Student: The target is an alkyl sulfatase C-terminal domain-containing protein from Geodermatophilaceae.

Target sequence: MATIEECMTALQGVLGPIAAHKATQGIDRTVSCRFPDLGQAVLGRLHDGTFSDLKAVEVADMPRADVRLTMDSDVLLAMTDGQLSFPKAMLAGKVKVEAPLKDMFRLRSAF

Starting minibinder: SADFPAAPFFAAIMAKDLDKKTLKEGVKNLKSLIKEAKDPEEKKILKKFLKLFKKIVKEGGYTEQEILDEIKKILKNYN

Predicted complex (target, then binder):
Amino acid sequence: MATIEECMTALQGVLGPIAAHKATQGIDRTVSCRFPDLGQAVLGRLHDGTFSDLKAVEVADMPRADVRLTMDSDVLLAMTDGQLSFPKAMLAGKVKVEAPLKDMFRLRSAF
Amino acid sequence: SADFPAAPFFAAIMAKDLDKKTLKEGVKNLKSLIKEAKDPEEKKILKKFLKLFKKIVKEGGYTEQEILDEIKKILKNYN
Repeated sequence: MATIEECMTALQGVLGPIAAHKATQGIDRTVSCRFPDLGQAVLGRLHDGTFSDLKAVEVADMPRADVRLTMDSDVLLAMTDGQLSFPKAMLAGKVKVEAPLKDMFRLRSAF
Repeated sequence: SADFPAAPFFAAIMAKDLDKKTLKEGVKNLKSLIKEAKDPEEKKILKKFLKLFKKIVKEGGYTEQEILDEIKKILKNYN
């Protein structure tokens, strides 16, 4: 189980390169990542080639973001350590991703 | 206008780099997502992704472009 600060750093490591990818040019979306094991979430924004404006919140106070991820904090750390890949985590049901359908088409190249 | 559970979309894009064991695990998870889905349109899309994943597992050898083409067909009517 990680701290929320560790999760914020790890999310920048995972989502930063995706935000910088040419295929995500013109994307401007709010993002949330909820950590059920912590009862907390990280909010941020994908825009202008960055993943920025990160803020920790309690799940009870969490606003609804455009793109919504859910994972346990240990899953996120395993991805930053190279022990688990993002596509494998998604297929195993360890990472849940919810987004508007049209945004999925725009993000296809980033993954 | 309902939200889409996007994990199968991203997994399909990356399917050429995934081994058969991982793809079969994805088929199981996709069946669970279909069972849990409440939106009929979401179910239809997930069932089409299930068919795609099963085909990739059975046939193998799909190129990235062939997978993208199949995904575009699945999403064609959902603007």

Tutor: All structures and effects here come from comparing computer predictions, and none is measured.

Student: The first mutant carries Phe10Leu and Asn29Lys. Binder Phe10 lies against the target's Met90, Val97, Met104, Leu107 and Phe111, while Asn29 only grazes target Met90, Leu91 and Gly93. What happens?

Tutor: The pair is predicted to impair binding, so the starting design remains the current lead. The mutant cannot be placed reliably on the target. Leucine may underfill the hydrophobic hollow that the ring occupies, but either substitution could be responsible.

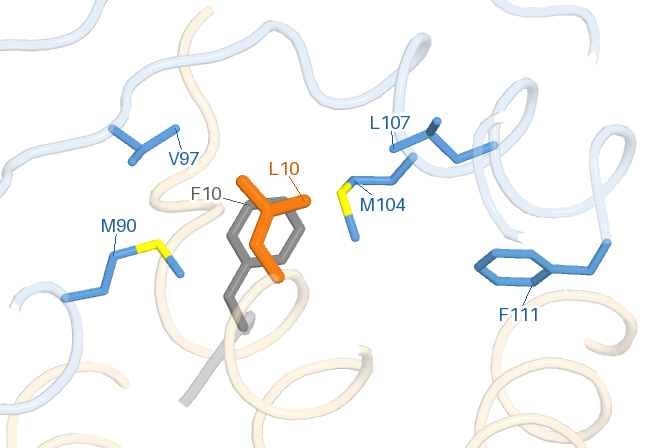
Phe10Leu is shown with the old side chain in gray, the new in orange, and target Met90, Val97, Met104, Leu107 and Phe111 in blue. In every panel, a dashed line is a polar contact in that particular model; the text counts only contacts that most of the models share.

Student: What about Phe10Tyr, in that same hollow, with Phe4Gly? Binder Phe4 sits in a strand, hydrogen-bonds backbone to backbone with target Ala99, and touches target Leu101 and Met104.

Tutor: Computed binding goes down, and the pose is again uncertain. Glycine may loosen the strand, and tyrosine's hydroxyl may be costly to bury, though their effects cannot be separated.

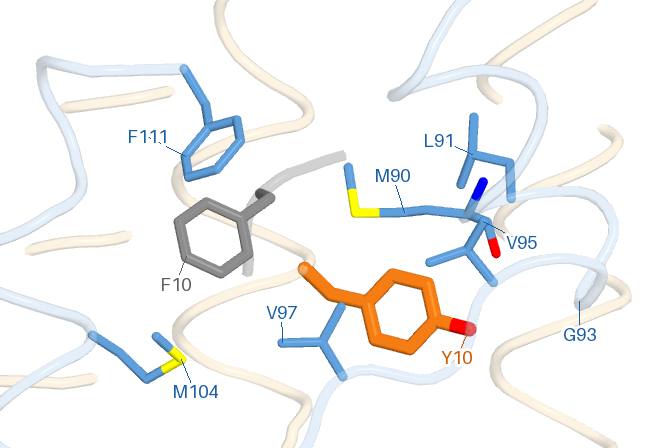
Phe10Tyr is overlaid on the earlier pose, among target residues including Met90, Val97, Met104 and Phe111.

Student: Thr22, in the binder's second helix, rests against target Lys88 and Leu91. How does Thr22Glu fare?

Tutor: It is predicted to boost binding greatly and becomes the current lead. Glu22 lies along target Lys88 and forms a salt bridge with it, so charge pairing probably explains the gain. Other contacts shift too: binder Met14 now reaches target Lys88, while binder Ala7 leaves target Met90.

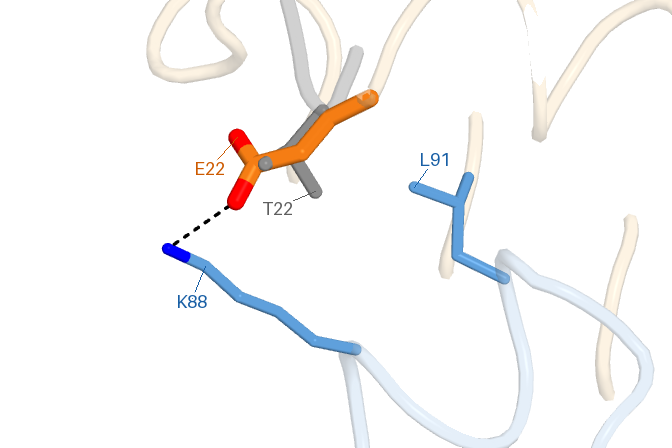
Thr22Glu appears beside target Lys88 and Leu91.

Student: With Glu22 in place, Lys72 in the binder's fourth helix touches target Phe105. What does Lys72Ile do?

Tutor: The predicted effect is strongly negative. Ile72 still meets Phe105, but binder Ala2 loses its backbone hydrogen bond to target Leu101, and binder Glu64 its salt bridge to target Arg108. Perhaps the branched side chain shifts how the helix sits.

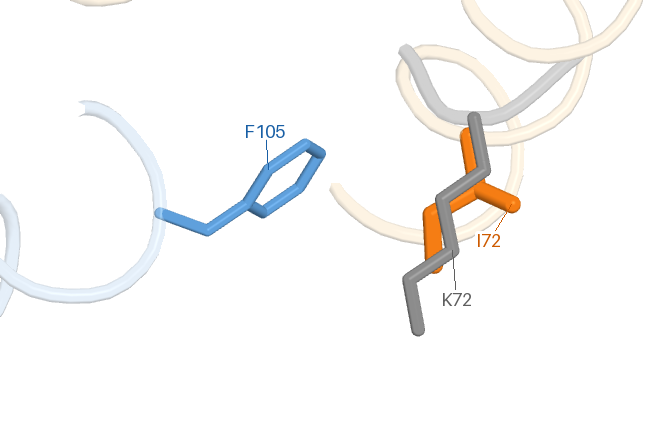
Lys72Ile is shown with target Phe105.

Student: Next come Ala2Met and Phe4Trp. Binder Ala2 has that backbone bond to target Leu101, while Phe4 touches the same leucine and bonds to target Ala99.

Tutor: Together they are predicted to be very damaging. Met2 only skims the target, without the backbone bond. Trp4 keeps its bond to Ala99 but leans on target Met104 instead of Leu101, which binder Tyr78 also leaves. Extra bulk from either substitution may spoil the fit around Leu101.

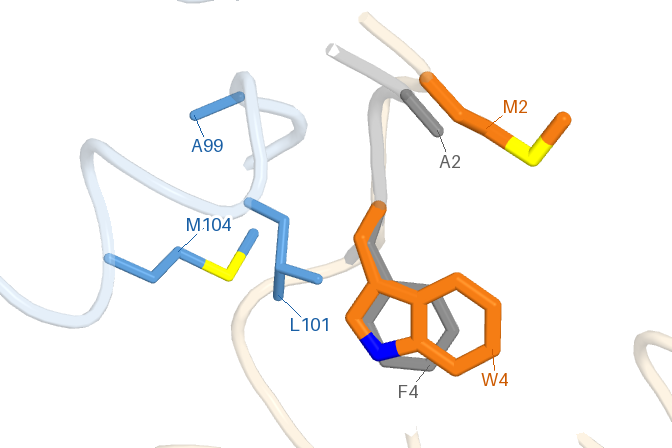
Phe4Trp and Ala2Met are drawn with target Ala99, Leu101 and Met104.

Student: And Glu36Asn? In the current lead, this residue of the second helix has no stable contact with the target.

Tutor: Computed binding goes down sharply. Asn36 has no stable contact either, so the contacts don't explain the result. The lost negative charge or asparagine's weaker preference for helices might matter.

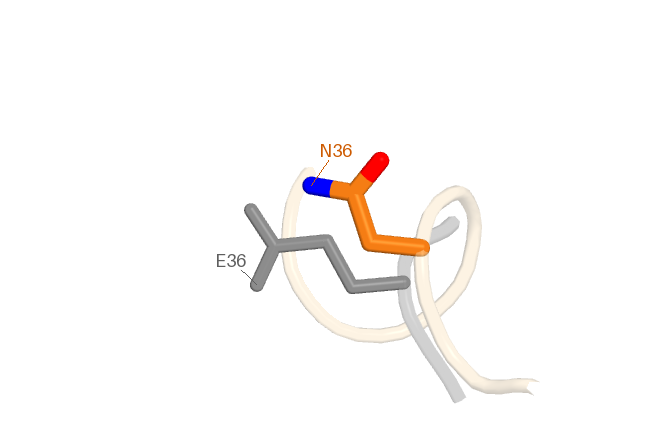
Glu36Asn is shown with the old binder overlaid on the new pose and no target residue near enough to draw.

Student: Lys38 sits in a binder loop, also without a lasting target contact. What comes of Lys38Glu?

Tutor: It is predicted to be tolerated, with essentially no change, and is not carried forward. Glu38 doesn't engage the target either, which probably explains why reversing the charge matters so little.

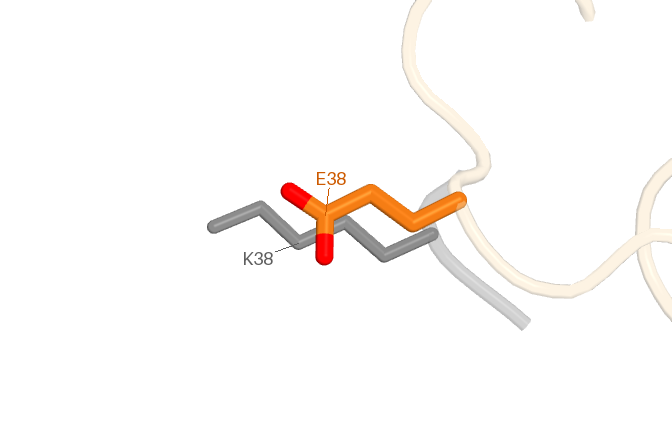
Lys38Glu appears with no target residue in drawing range.

Student: Suppose Leu23Ala and Gly26Val come together in the binder's second helix. Leu23 has no regular target contact, and Gly26 just brushes target Leu91.

Tutor: That mutant is predicted to improve binding, and both substitutions join Glu22 in the current lead. Val26 settles against Leu91, while Ala23 stays off the target. Binder Ala7, Phe10 and Met14 gain contacts with target Met90, Met104 and Leu91 respectively, though others lapse, including binder Asn29's hydrogen bond to Met90. Valine plausibly fills a gap over the leucine, but neither substitution is tested alone.

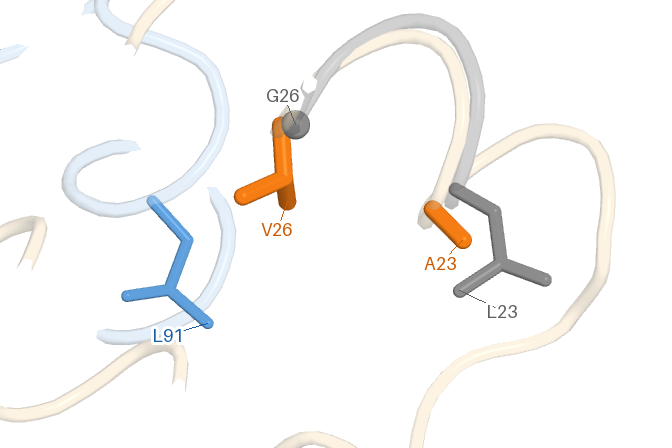
Gly26Val and Leu23Ala are shown with target Leu91.

Student: Ala11, in the binder's first helix, makes glancing contact with target Leu91. What about Ala11Tyr?

Tutor: It is predicted to diminish binding severely, and no dependable pose emerges. There may be too little room there for an aromatic ring.

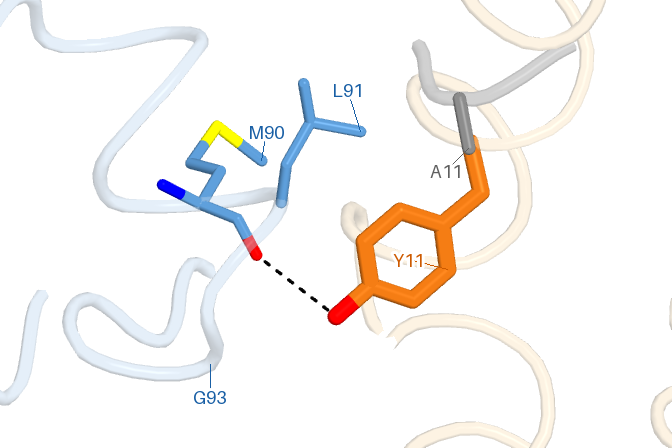
Ala11Tyr is drawn near target Met90, Leu91 and Gly93.

Student: Binder Asn29 now hydrogen-bonds to the backbone of target Leu91 and touches target Ala92 and Gly93. How does Asn29Ser compare?

Tutor: Its predicted effect is negative. Ser29 keeps the hydrogen bond and the Ala92 contact but misses Gly93, so the shorter side chain probably covers this helix end less fully.

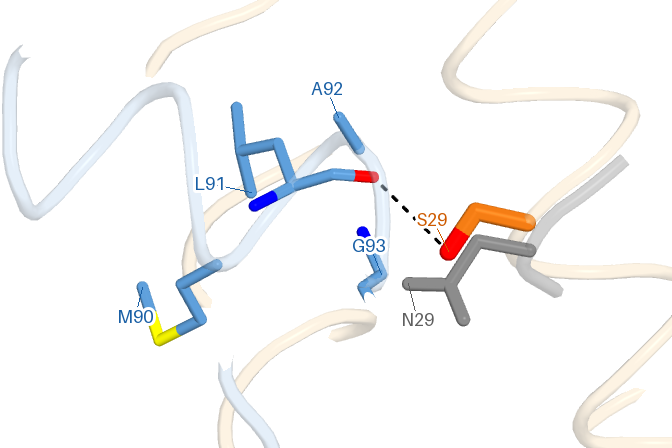
Asn29Ser appears with target Met90, Leu91, Ala92 and Gly93.

Student: Glu64, in the binder's fourth helix, forms a salt bridge with target Arg108. What follows from Glu64Asp?

Tutor: Computed binding goes down steeply, and the binder's placement becomes uncertain. Aspartate has the same charge but is one carbon shorter, so it may not reach the arginine.

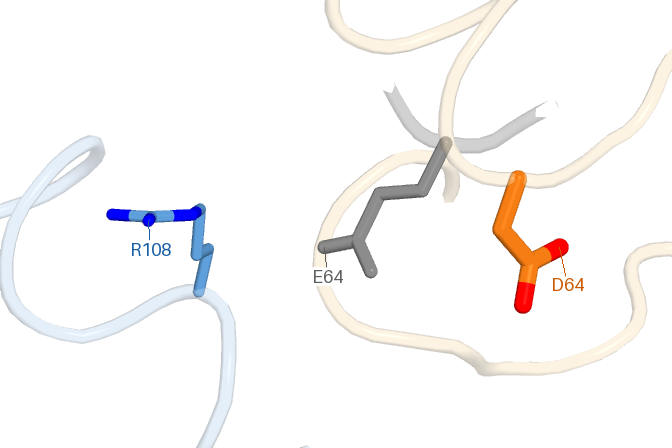
Glu64Asp is overlaid on the earlier pose beside target Arg108.

Student: Then there is Ala6Trp. Ala6, in the binder's first helix, shares a backbone hydrogen bond with target Val97 and nestles against it and target Met104.

Tutor: This is predicted to be highly damaging. Trp6 keeps those contacts, adds target Ala99, Asp103, Leu107 and Phe111, and hydrogen-bonds to the Ala99 backbone. However, binder Phe10 comes off Met104, and binder Glu22 no longer lies along target Lys88. The large ring may act as a wedge, touching more while fitting less well.

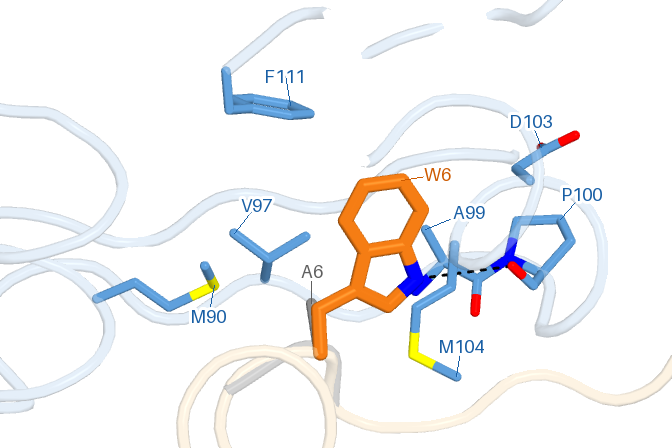
Ala6Trp is shown among target residues including Val97, Ala99, Asp103, Met104 and Phe111.

Student: Phe9, in the same binder helix, presses against target Met104 and Phe105. What does Phe9Leu give?

Tutor: The substitution is predicted to impair binding. Leu9 touches the same residues, but binder Lys72 loses Phe105, and the salt bridge from binder Glu64 to target Arg108 disappears. The ring may help position the fourth helix against the target.

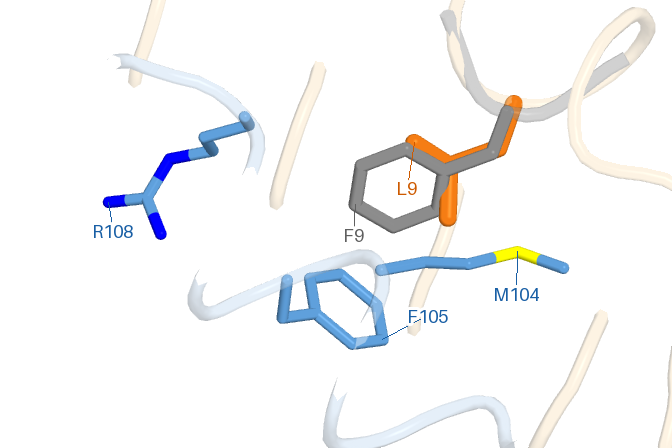
Phe9Leu is drawn with target Met104, Phe105 and Arg108.

Student: Farther along that first helix, binder Met14 contacts target Pro87 and Leu91. How about Met14Tyr?

Tutor: The predicted effect is about neutral, and the current lead keeps methionine. Tyr14 instead lies against target Phe111 and hydrogen-bonds to its backbone, apparently an even trade.

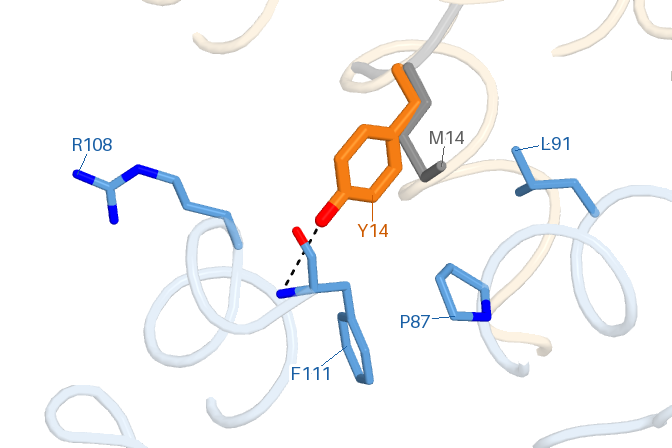
Met14Tyr appears with target Pro87, Leu91, Arg108 and Phe111.

Student: What if Phe4Tyr is paired with Glu22Val? Binder Phe4 engages target Ala99 and Leu101, and Glu22 has its salt bridge to target Lys88.

Tutor: The combination is predicted to diminish binding greatly, leaving no trustworthy pose. Valine cannot form the salt bridge, and tyrosine adds a polar group near a hydrophobic surface. The earlier Thr22Glu result makes the missing charge a likely contributor, but this mutant doesn't isolate it.

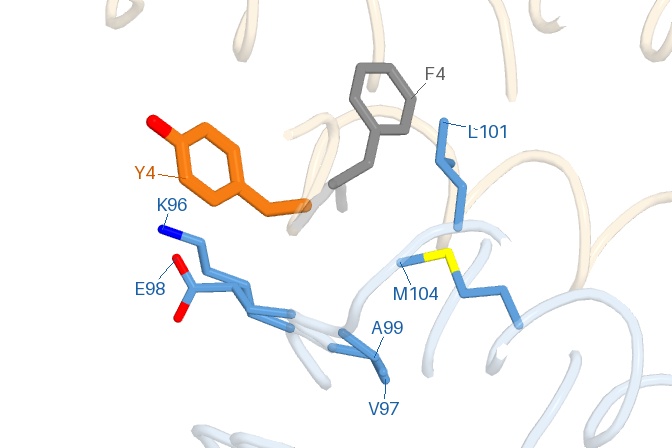
Phe4Tyr is shown with target residues including Val97, Ala99, Leu101 and Met104.

Student: Another mutant combines Phe9Tyr and Ile71Ala. Binder Phe9 touches target Met104 and Phe105, and Ile71 meets Phe105 from the binder's fourth helix.

Tutor: Computed binding goes far down. Tyr9 retains both partners, but Ala71 has no consistent target contact. Binder Tyr78 leaves target Leu101, while binder Phe4 gains Met104. Thinner cover over Phe105, a poorly accommodated hydroxyl, or both could account for the drop.

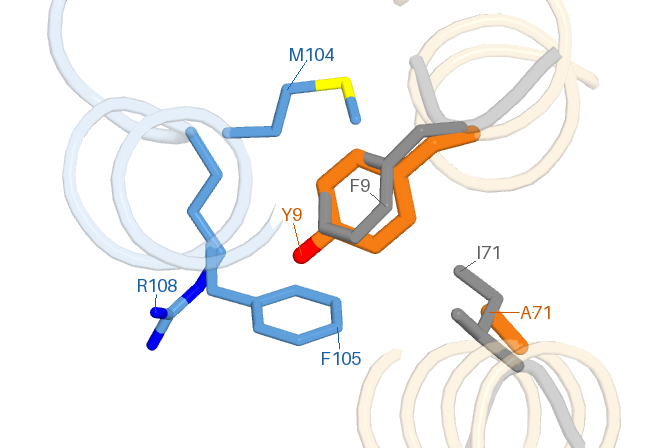
Phe9Tyr and Ile71Ala are drawn with target Met104, Phe105 and Arg108.

Student: Lys38Glu comes up again, now with Ala23 and Val26 present. The binder's loop lysine still has no lasting target contact. What happens here?

Tutor: Once more it is predicted to be tolerated, with no clear change, and Lys38 stays. Glu38 finds no partner on the target, suggesting that this position contributes little.

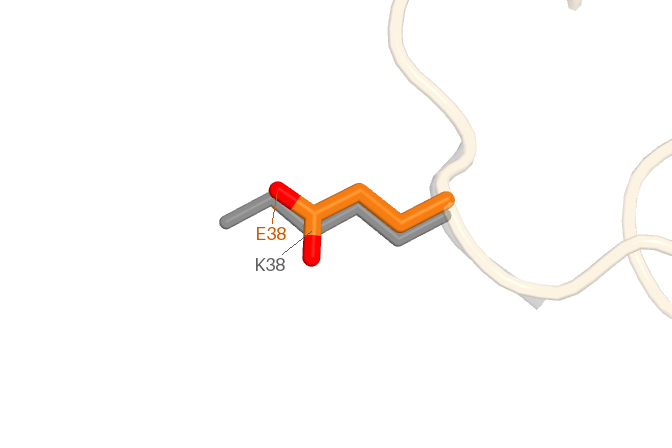
Lys38Glu is shown with no target residue close enough to include.

Student: Pro5, in the binder's strand, only lightly touches target Val97, Glu98 and Met104. What does Pro5His do?

Tutor: It is predicted to be advantageous, and this mutant becomes the current lead. His5 rests against Glu98, in a target strand. Histidine may offer that acidic side chain a suitable polar neighbor, and removing proline may let the binder's strand adopt a more regular shape.

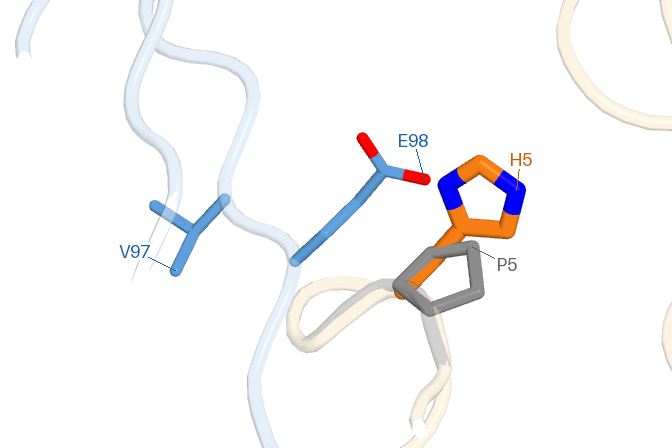
Pro5His appears beside target Val97 and Glu98.

Student: Which design comes out best overall?

Tutor: The one carrying Pro5His, Thr22Glu, Leu23Ala and Gly26Val. It is predicted to bind far better than the starting design, with a confidently modelled interface.

Final sequence: SADFHAAPFFAAIMAKDLDKKEAKEVVKNLKSLIKEAKDPEEKKILKKFLKLFKKIVKEGGYTEQEILDEIKKILKNYN

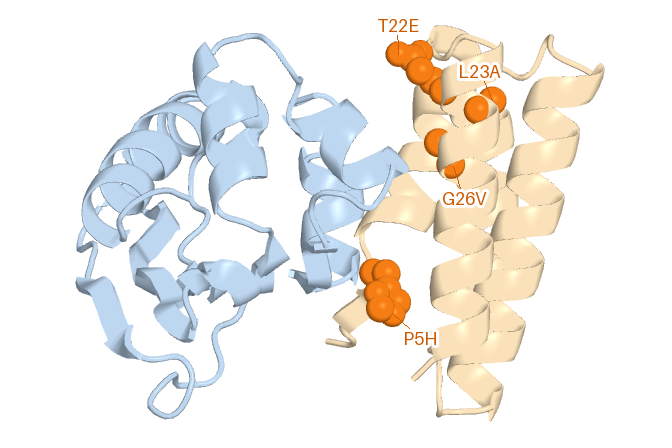
The whole final complex shows the target in pale blue and the binder in pale orange, with side chains that differ from the start as orange spheres.

Student: So what does this target want from a binder?

Tutor: The predictions favor an N-terminal stretch that pairs with the target's backbone, with binder Ala2, Phe4 and Ala6 bonding to target Leu101, Ala99 and Val97 respectively. Alongside, binder His5 meets target Glu98.

They also favor closely fitted hydrophobic side chains. Binder Phe10 fills the hollow lined by target Met90, Met104, Leu107 and Phe111. Binder Phe9, Leu68, Ile71, Lys72 and Leu75 surround target Phe105. Binder Met14, Leu18 and Val26 cover target Leu91, whose backbone takes a hydrogen bond from binder Asn29.

Around that core, the modelled interface pairs acids with the target's positive charges. The evidence is strongest for binder Glu22 with target Lys88 and binder Glu64 with target Arg108, where glutamate's length seems to matter. Binder Asp3 pairs with target Arg64 and Arg68. In the final design, binder Glu36 also reaches target Lys96, a possible clue to the Glu36Asn result.

The predictions disfavor large rings at binder positions 6 and 11, shorter side chains at 29, 36 and 64, leucine at 9 and isoleucine at 72. Replacing Phe4 or Phe10 also looks risky, although that evidence comes only from paired substitutions. Tyrosine at 14 and glutamate at 38 are predicted to be tolerated.